# Stepwise mutation of a nanobody against a hemerythrin-like protein

The target is a hemerythrin-like, metal-binding protein from Acidobacteriota.

Target sequence: MPVSKATFRWTTAQSVSIEFLDRQHARLFDAINDLHQALRSGRGNSAIDPVLAHLADYSRQHFEAEELLMEKHGFPGLPAHKAEHAMFRRKLAAFLRAHRVGKAGVPVSLIFFMQTWLKEHILTVDRQYSSFLNERGVR

Starting nanobody, numbered sequentially rather than by an antibody scheme: QVQLVESGGGLVRTGGSLRLSCAASGSIDLFKTFKWYRQAPGLQREWIATIFSDGFIIYASSVEGRFTGSRENEETVYLYLNNLEPEDTAVYYCEVKDYATDETYWGQGTQVTVSS

Structure prediction before any mutation:
């Protein structure tokens, strides 16, 4: 089950030691909470669809920012990290297709998936680049 | 369809400055990421900077500290070229990526020539 905004929010415990990436992570948390709020409003797809589109677009931009920084600085873990992002993109595309054809419960399932995936990804995969990028002046 | 127009190129002496601009127009919903590239004669196109929709900018190491990007709005970005050197002579291109469609659009380029 998705958790509320009071339970799902970015804190310094999720920091990757790079200020602008932390800010992007926090905005992803906010975008997920906005989708959850739109769903709870009861106003249907007219309220949900714009928020869902924004969340999808912002996640793709965020992944590009991470990948570009890793590539610019020669992070050796970049290929494995890209594979994690590719897996997420495939899952997101599947959720978006199911939602478009009217499958029930898709926004709830997507919120839960993103809440779970984002926290695990930040704490285990994103942190792999922290010291490497910090040593190269990225903070 | 999307159209991109770069401008602001020209001839400048070593140590000089220029401001390039890229303006996007068309029916595309939103422009998410602008990129600047350059291509010197006989060389491959070189990535210079990426300007994200949230205003954050990542620069190539070759220009960091000398070039500064900015985003005026959803449709217009700038690239300030400072302390120019003859090696900066190139055609400068703007690229836009629409994340909703995964389509990439390019401008025609603007020539920057740096004389010694």
């Amino acid at each position: 089950m998705p958790v509320s905004k009071a339970t799902f929010r970015w804190t310094t415990a999720q920091s990757v030691s790079i200020e602008f990436l932390d800010r992007q992570h926090a905005r992803l948390f906010d975008a997920i909470n906005d989708l959850h709020q739109a769903l709870r409003s009861g106003r249907g797809n007219s309220a949900i669809d714009p928020v869902l589109a924004h969340l999808a677009d912002y996640s793709r931009q965020h992944f590009e920012a991470e990948e570009l920084l890793m590539e610019k600085h020669g992070f050796p873990g970049l290929p494995a990290h890209k594979a994690e992002h590719a897996m997420f993109r495939r899952k997101l595309a599947a959720f978006l297709r199911a939602h478009r054809v009217g499958k029930a419960g898709v926004p709830v399932s997507l919120i839960f998936f993103m809440q779970t995936w984002l926290k695990e990804h930040i704490l285990t995969v994103d942190r792999q680049y922290s010291s490497f990028l910090n040593e190269r002046g990225v903070r | 369809q999307v159209q991109l127009v770069e401008s602001g190129g020209g001839l400048v002496r070593t140590g000089g400055s220029l401001r390039l601009s890229c303006a996007a127009s068309g029916s595309i919903d939103l422009f998410k990421t602008f990129k600047w590239y350059r291509q010197a004669p006989g060389l491959q196109r070189e990535w210079i900077a990426t300007i994200f929709s949230d205003g954050f900018i990542i620069y190539a190491s070759s220009v960091e500290g000398r070039f500064t990007g900015s985003r005026e709005n959803e449709e217009t970005v700038y690239l300030y070229l400072n302390n120019l050197e003859p090696e900066d002579t190139a055609v400068y291109y703007c690229e836009v990526k629409d994340y909703a469609t995964d389509e990439t659009y390019w401008g025609q380029g603007t020539q920057v020539t740096v004389s010694s």

All structures and binding outcomes described here are computed, not measured.

## Step 1: Phe52Val, Ser53Ala, Asp54Leu and Ile58Leu

The predicted binding outlook for Phe52Val, Ser53Ala, Asp54Leu and Ile58Leu is strongly negative. In the starting CDR2, Phe52 and Ile58 together cover target Glu64, Ala65, Leu68 and Leu69. Binder Ser53 hydrogen-bonds to target Gln61, while binder Asp54 bonds to target Gln24 and Tyr58 and pairs with Arg27. The variant cannot be placed reliably, plausibly because an aromatic ring and polar anchors vanish together. The starting design remains the running best.

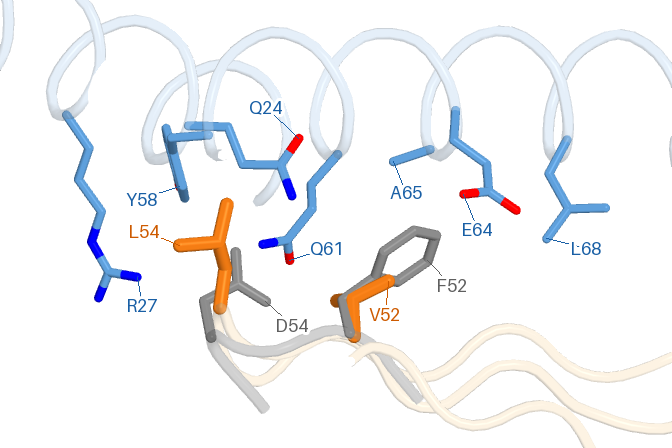
Asp54Leu and Phe52Val laid onto the earlier pose, with old side chains gray, new ones orange, and target residues, including Gln24, Arg27 and Ala65, blue. These views use one predicted model apiece and draw its polar contacts as dashes; only those that persist from model to model count as bonds in the text.

## Step 2: Leu30Glu and Phe56Leu

Calculations indicate that Leu30Glu with Phe56Leu favors complex formation. In CDR1, Leu30 has no stable contact, whereas Glu30 grazes target His54. In CDR2, Leu56 rests against target Phe20 as the phenylalanine did, so this contact needs no aromatic ring. The contacts do not reveal which mutation helps, and both enter the running best.

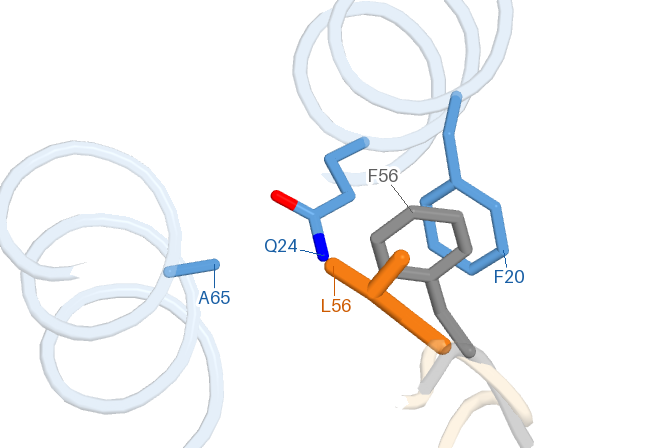
Phe56Leu with target Phe20, Gln24 and Ala65.

## Step 3: Phe52Val and Ser53His

With Phe52Val and Ser53His included, the binder is expected to underperform the running best. Binder Phe52 spans target Gln61, Glu64, Ala65 and Leu68, but valine only brushes Gln24 and Ala65. Binder His53 trades the serine's hydrogen bonds to target Gln61 for packing against Gln24 and Tyr58 and a bond to the latter. These gains, and a new salt bridge from binder Lys32 to target Asp57, apparently fail to compensate. Neither mutation is kept.

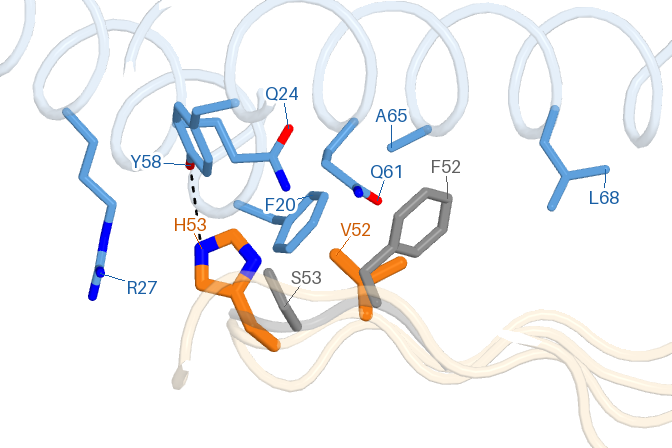
Phe52Val and Ser53His with target Gln24, Tyr58, Gln61 and Ala65.

## Step 4: Phe31Trp, Phe52Ser, Asp54Ser and Tyr59His

The Phe31Trp, Phe52Ser, Asp54Ser and Tyr59His variant is predicted to bind far less avidly than the running best. Beforehand, binder Phe31 lies against target His54 and Asp57, and binder Tyr59 makes a backbone hydrogen bond with target Lys72. No dependable pose emerges afterward. The small serines may be unable to replace the packing of binder Phe52 and Asp54, and the set is dropped.

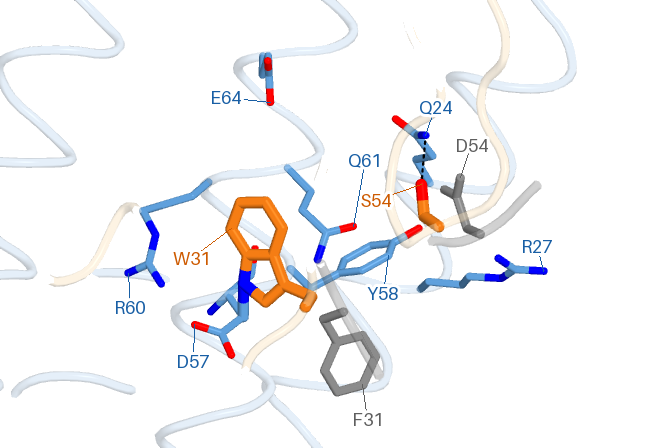
Asp54Ser and Phe31Trp with target Gln24, Asp57, Tyr58 and Gln61.

## Step 5: Phe31Tyr, Thr50Phe, Ser53Arg and Leu56Lys

For Phe31Tyr, Thr50Phe, Ser53Arg and Leu56Lys, the computed outlook is strongly negative. Binder Tyr31 retains target His54 but loses Asp57, binder Phe50 reaches target Glu64 as well as Leu68, and binder Lys56 still meets target Phe20. Binder Arg53, however, only skims target Gln61, and binder Phe52 shifts from target Gln61, Glu64 and Leu68 toward Phe20. The added bulk may unseat CDR2, and the running best stands.

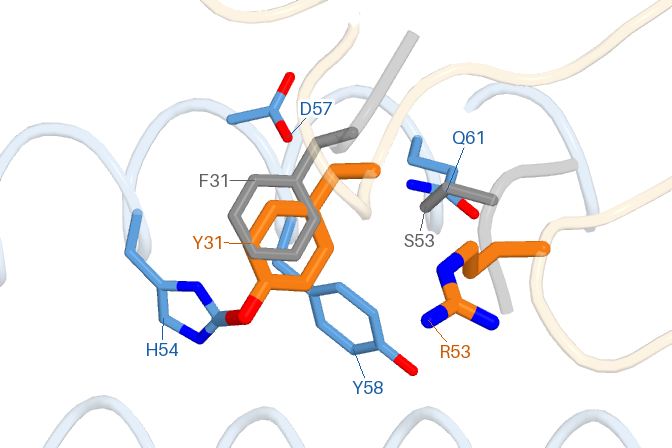
Phe31Tyr and Ser53Arg with target His54, Asp57, Tyr58 and Gln61.

## Step 6: Phe31Tyr, Phe52Ser, Asp54Ile and Ile58Thr

Calculations indicate that Phe31Tyr, Phe52Ser, Asp54Ile and Ile58Thr strongly disfavor complex formation. The pose is too uncertain to interpret, but the chemistry suggests a mismatch. Small polar residues replace the hydrophobic cover over target Ala65, Leu68 and Leu69, while isoleucine cannot reproduce the aspartate's hydrogen bonds to target Gln24 and Tyr58. None is retained.

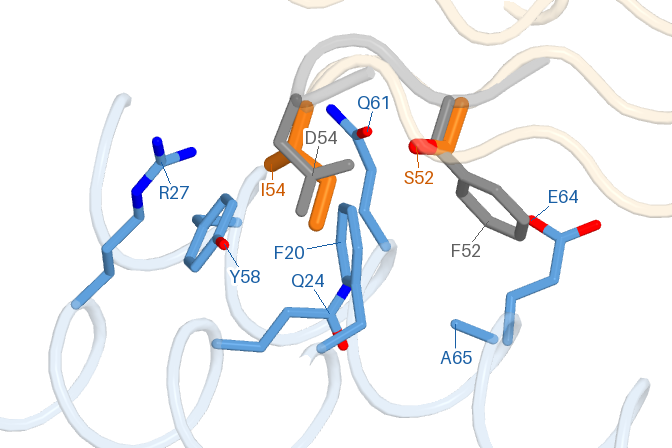
Asp54Ile and Phe52Ser laid onto the earlier pose, with target Gln24, Tyr58 and Ala65.

## Step 7: Phe31His, Lys97Phe, Ala100Ser and Thr104Ser

With Phe31His, Lys97Phe, Ala100Ser and Thr104Ser, the binder is expected to outbind the running best by a wide margin. In CDR1, His31 sits against target Ala53 and Asp57 and hydrogen-bonds to the latter, which a phenyl ring cannot do. The backbone bond to target Gln61 passes from binder position 31 to Glu30, and binder Thr33 also settles against that glutamine.

In CDR3, Phe97 gains a light touch on target Arg60, Ser100 loses the alanine's backbone bond to target Asp57, and position 104 remains without steady contact. A better-seated CDR1 is a reasonable explanation, although no mutation is isolated. All four join the running best.

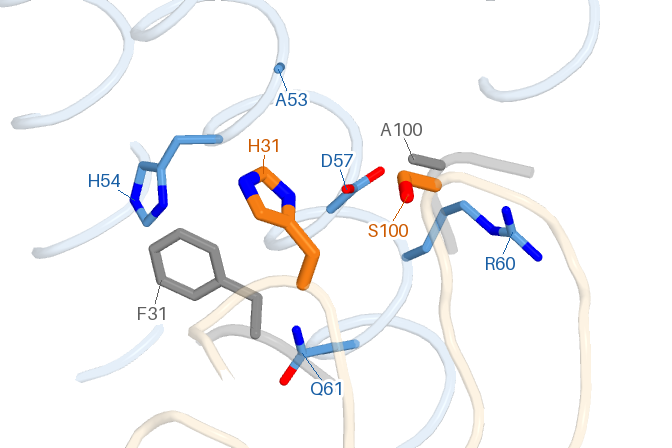
Phe31His and Ala100Ser with target Ala53, Asp57, Arg60 and Gln61.

## Step 8: Gly55Arg and Tyr99Phe

The Gly55Arg and Tyr99Phe variant is predicted to bind less avidly than the running best. In CDR3, Phe99 preserves the packing against target Asp57, Arg60 and Gln61 but lacks the hydroxyl that bonds to target Glu64. In CDR2, Arg55 loses the glycine's faint contact with target Phe20. The missing hydrogen bond is a plausible cause, though replacing glycine could also strain the loop. Both are discarded.

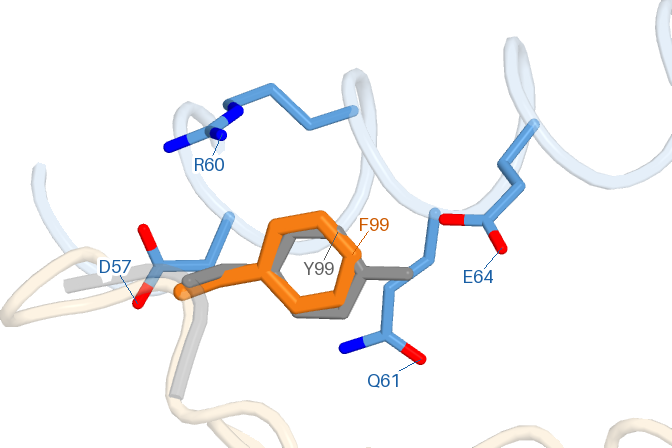
Tyr99Phe with target Asp57, Arg60, Gln61 and Glu64.

## Step 9: Phe52Asn and Ile58Val

The modelled outlook for Phe52Asn with Ile58Val is strongly negative. Both shrink CDR2 side chains that cover target Ala65 and Leu68, and asparagine adds polarity. Lost hydrophobic packing may explain why no reliable pose is found, and the running best is unchanged.

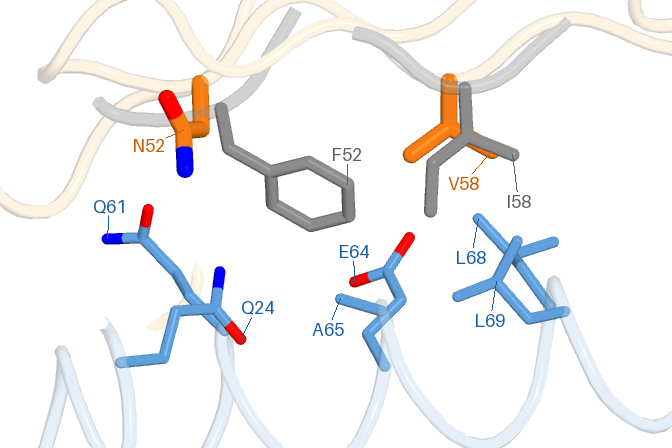
Phe52Asn and Ile58Val laid onto the earlier pose, with target Ala65, Leu68 and Leu69.

## Step 10: Ile58Leu and Ser100Arg

By calculation, Ile58Leu with Ser100Arg strongly disfavors the complex. Binder Leu58 keeps target Ala65 and Leu68 but exchanges Leu69 for Phe20. Binder Arg100 merely grazes target Ala53 and Asp57, forming no salt bridge. Isoleucine's branching may matter, or arginine may fit poorly, and neither change is carried forward.

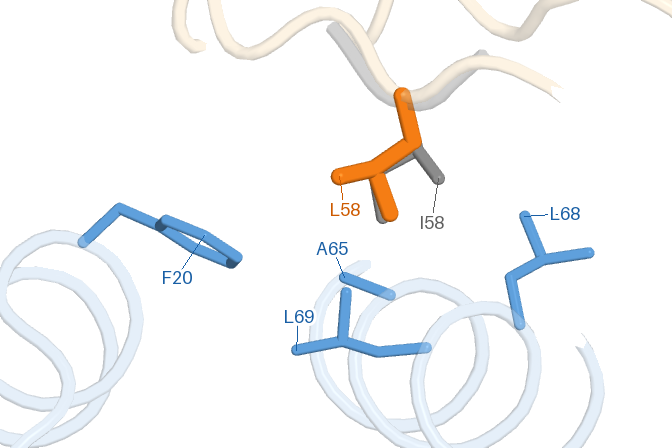
Ile58Leu with target Phe20, Ala65, Leu68 and Leu69.

## Step 11: Phe52Met and Asp102Ser

Carrying Phe52Met and Asp102Ser, the binder is expected to fall far behind the running best. Binder Met52 reaches target Glu64 and Ala65 but no longer Gln61 or Leu68. In CDR3, the salt bridge from Asp102 to target Arg60 becomes a hydrogen bond from serine. Reduced packing and lost charge pairing may both contribute, and the pair is dropped.

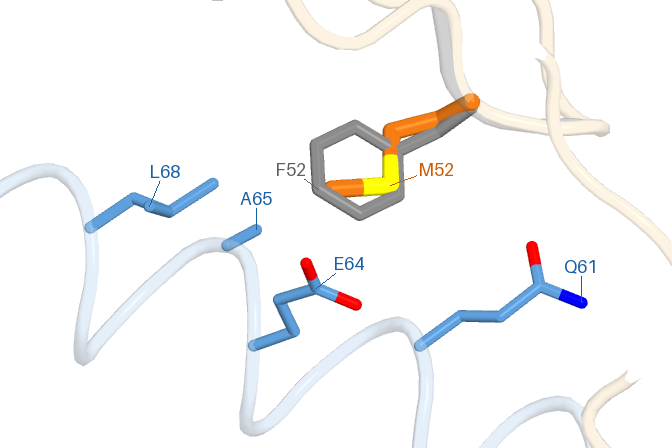
Phe52Met with target Gln61, Glu64, Ala65 and Leu68.

## Step 12: Phe52Leu and Leu56Phe

The Phe52Leu and Leu56Phe variant is predicted to bind much less avidly than the running best. Binder Leu52 retains only target Ala65, while the restored Phe56 still meets target Phe20. Binder Ser53 also loses its backbone bond to target Gln61. Hydrophobicity alone thus seems insufficient at position 52, and neither mutation is kept.

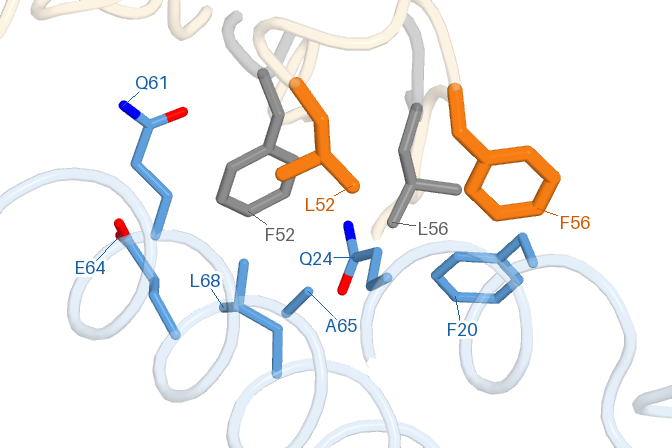
Phe52Leu and Leu56Phe with target Phe20, Gln61, Ala65 and Leu68.

## Step 13: Glu30Arg and Ser100Gly

Glu30Arg with Ser100Gly has a strongly negative predicted outlook. Binder Arg30 loses the backbone bond to target Gln61, while binder Gly100 brushes target Asp57 much as serine does. Binder His31 redirects its hydrogen bond from target Asp57 to His54, and binder Thr33 leaves target Gln61. This suggests an unfavorable rearrangement of CDR1, and the running best stands.

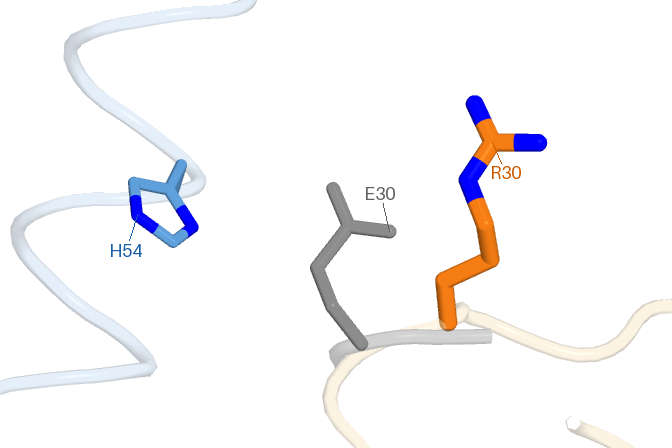
Glu30Arg with target His54.

## Step 14: Leu56Ile and Ile58Trp

Calculations indicate that Leu56Ile with Ile58Trp strongly disfavors association. The nanobody adopts a different pose, in which its Ile56 has no stable partner and its Trp58 lies against target Leu52, Ala53, Leu96 and Arg100. Tryptophan is probably too large for the original site on target Ala65, Leu68 and Leu69. The variant is set aside.

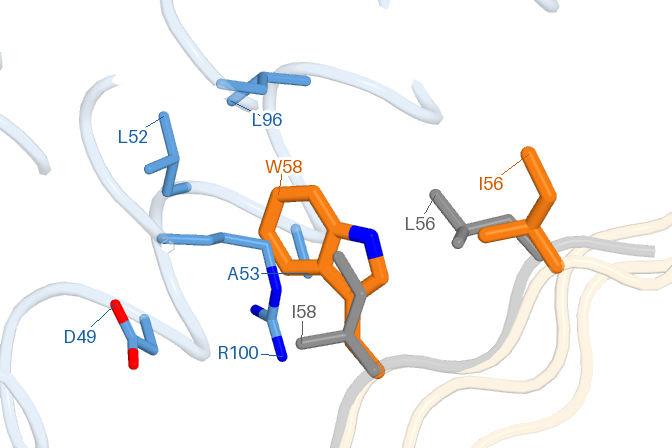
Ile58Trp and Leu56Ile, with the old binder laid onto the new pose, beside target Leu52, Ala53, Leu96 and Arg100.

## Step 15: His31Phe, Asp54Ser, Leu56Gly and Ser100Gly

With His31Phe, Asp54Ser, Leu56Gly and Ser100Gly, the binder is expected to trail the running best by far. Binder Phe31 leaves target Asp57 for His54 and Tyr58, and binder Ser54 holds target Gln24 but loses Phe20 and Tyr58. Binder Gly56 scarcely reaches target Phe20, and binder Gly100 has no lasting contact. Binder Asp29 also approaches target Asp57, possibly adding repulsion to the thinner packing. None is retained.

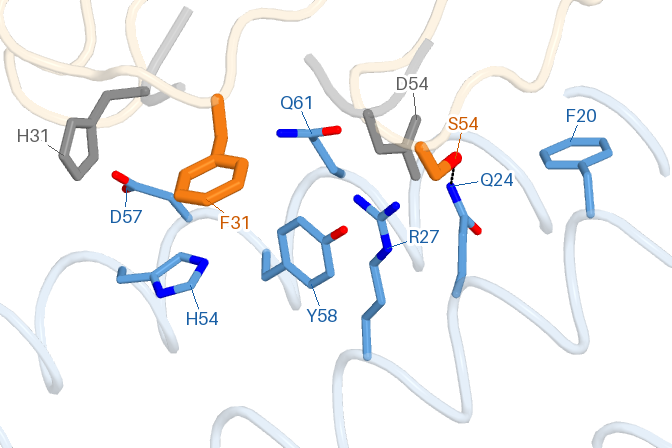
Asp54Ser and His31Phe with target Gln24, His54, Asp57 and Tyr58.

## Step 16: Glu30Lys and Phe52His

The Glu30Lys and Phe52His variant is predicted to bind far less avidly than the running best. It reverses a CDR1 charge and substitutes a smaller, polar ring for the one covering target Ala65 and Leu68. Without a trustworthy pose, contacts cannot explain the loss. Both mutations are dropped.

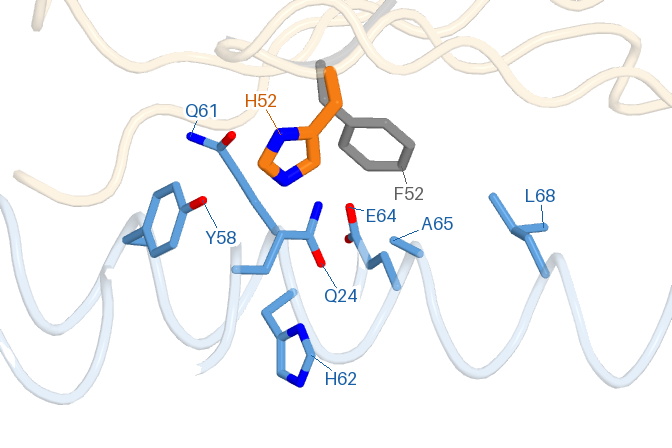
Phe52His with target Gln61, Glu64, Ala65 and Leu68.

## Step 17: Gly55Gln and Tyr99Gly

The computed outlook for Gly55Gln with Tyr99Gly is strongly negative. Binder Gln55 finds no steady partner, and binder Gly99 only skims target Asp57, giving up the tyrosine's packing and hydrogen bonds. The loss exceeds that in step 8, suggesting that the ring itself matters, although the accompanying mutation differs. The running best is unchanged.

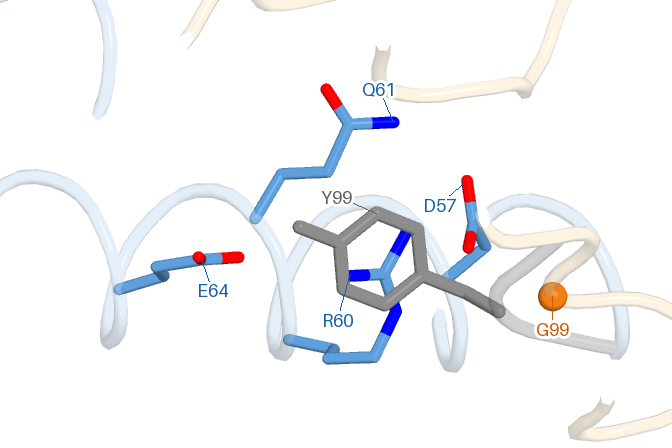
Tyr99Gly with target Asp57, Arg60, Gln61 and Glu64.

## Step 18: His31Lys and Leu56Ile

Calculations indicate that His31Lys with Leu56Ile strongly disfavors complex formation. Binder Lys31 lies against target Asp57 without a hydrogen bond or salt bridge, and it loses target Ala53. Binder Ile56 maintains contact with target Phe20. Positive charge appears not to substitute for histidine's geometry, though a cost from isoleucine cannot be excluded. Neither is kept.

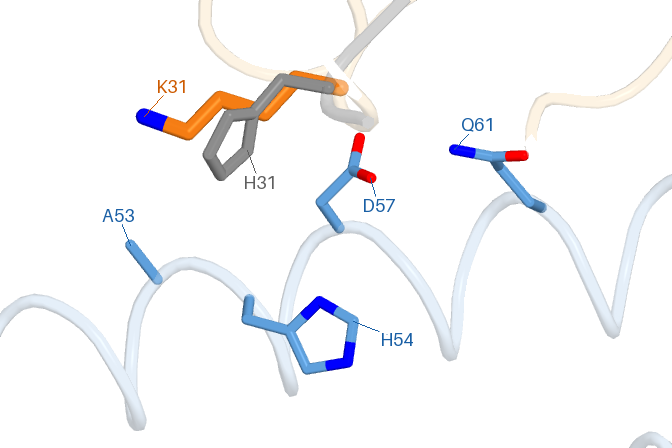
His31Lys with target Ala53, His54, Asp57 and Gln61.

## The resulting design and what the target favors

The best design overall comes from step 7 and carries Leu30Glu, Phe31His, Phe56Leu, Lys97Phe, Ala100Ser and Thr104Ser. It is predicted to bind far better than the starting nanobody, with a confidently modelled interface.

Final sequence: QVQLVESGGGLVRTGGSLRLSCAASGSIDEHKTFKWYRQAPGLQREWIATIFSDGLIIYASSVEGRFTGSRENEETVYLYLNNLEPEDTAVYYCEVFDYSTDESYWGQGTQVTVSS

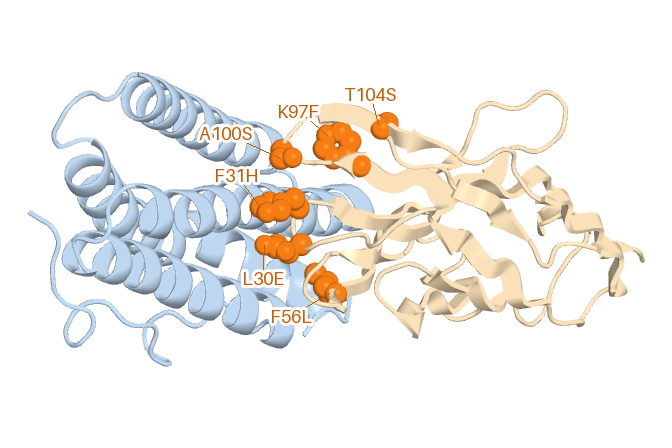
The whole final complex, with the target pale blue, the binder pale orange, and side chains that differ from the start as orange spheres.

Because mutations always come in groups, preferences at single positions are inferences. On this helical surface, the predictions favor a hydrophobic CDR2 core, with binder Phe52 spanning target Gln61, Glu64, Ala65 and Leu68, binder Ile58 reaching target Leu69, and binder Leu56 against target Phe20. Every variant that replaces Phe52 fares worse.

Around this core they favor compact hydrogen-bonding residues: binder Ser53 for target Gln61, binder Asp54 for target Gln24 and Tyr58, and binder His31 for target Asp57, with binder Glu30 adding a backbone bond to target Gln61. In CDR3 they favor Tyr99, which offers both a ring and a hydroxyl, and an acidic Asp102 opposite target Arg60. Salt bridges from binder Lys35 to target Glu64 and from binder Glu64 to target Lys72 persist, but their importance is untested.

The predictions argue against shrinking the core or making it polar, placing tryptophan at binder position 58, replacing packing side chains with glycine, and introducing arginine or lysine at the loop positions tried, even beside an acidic target residue.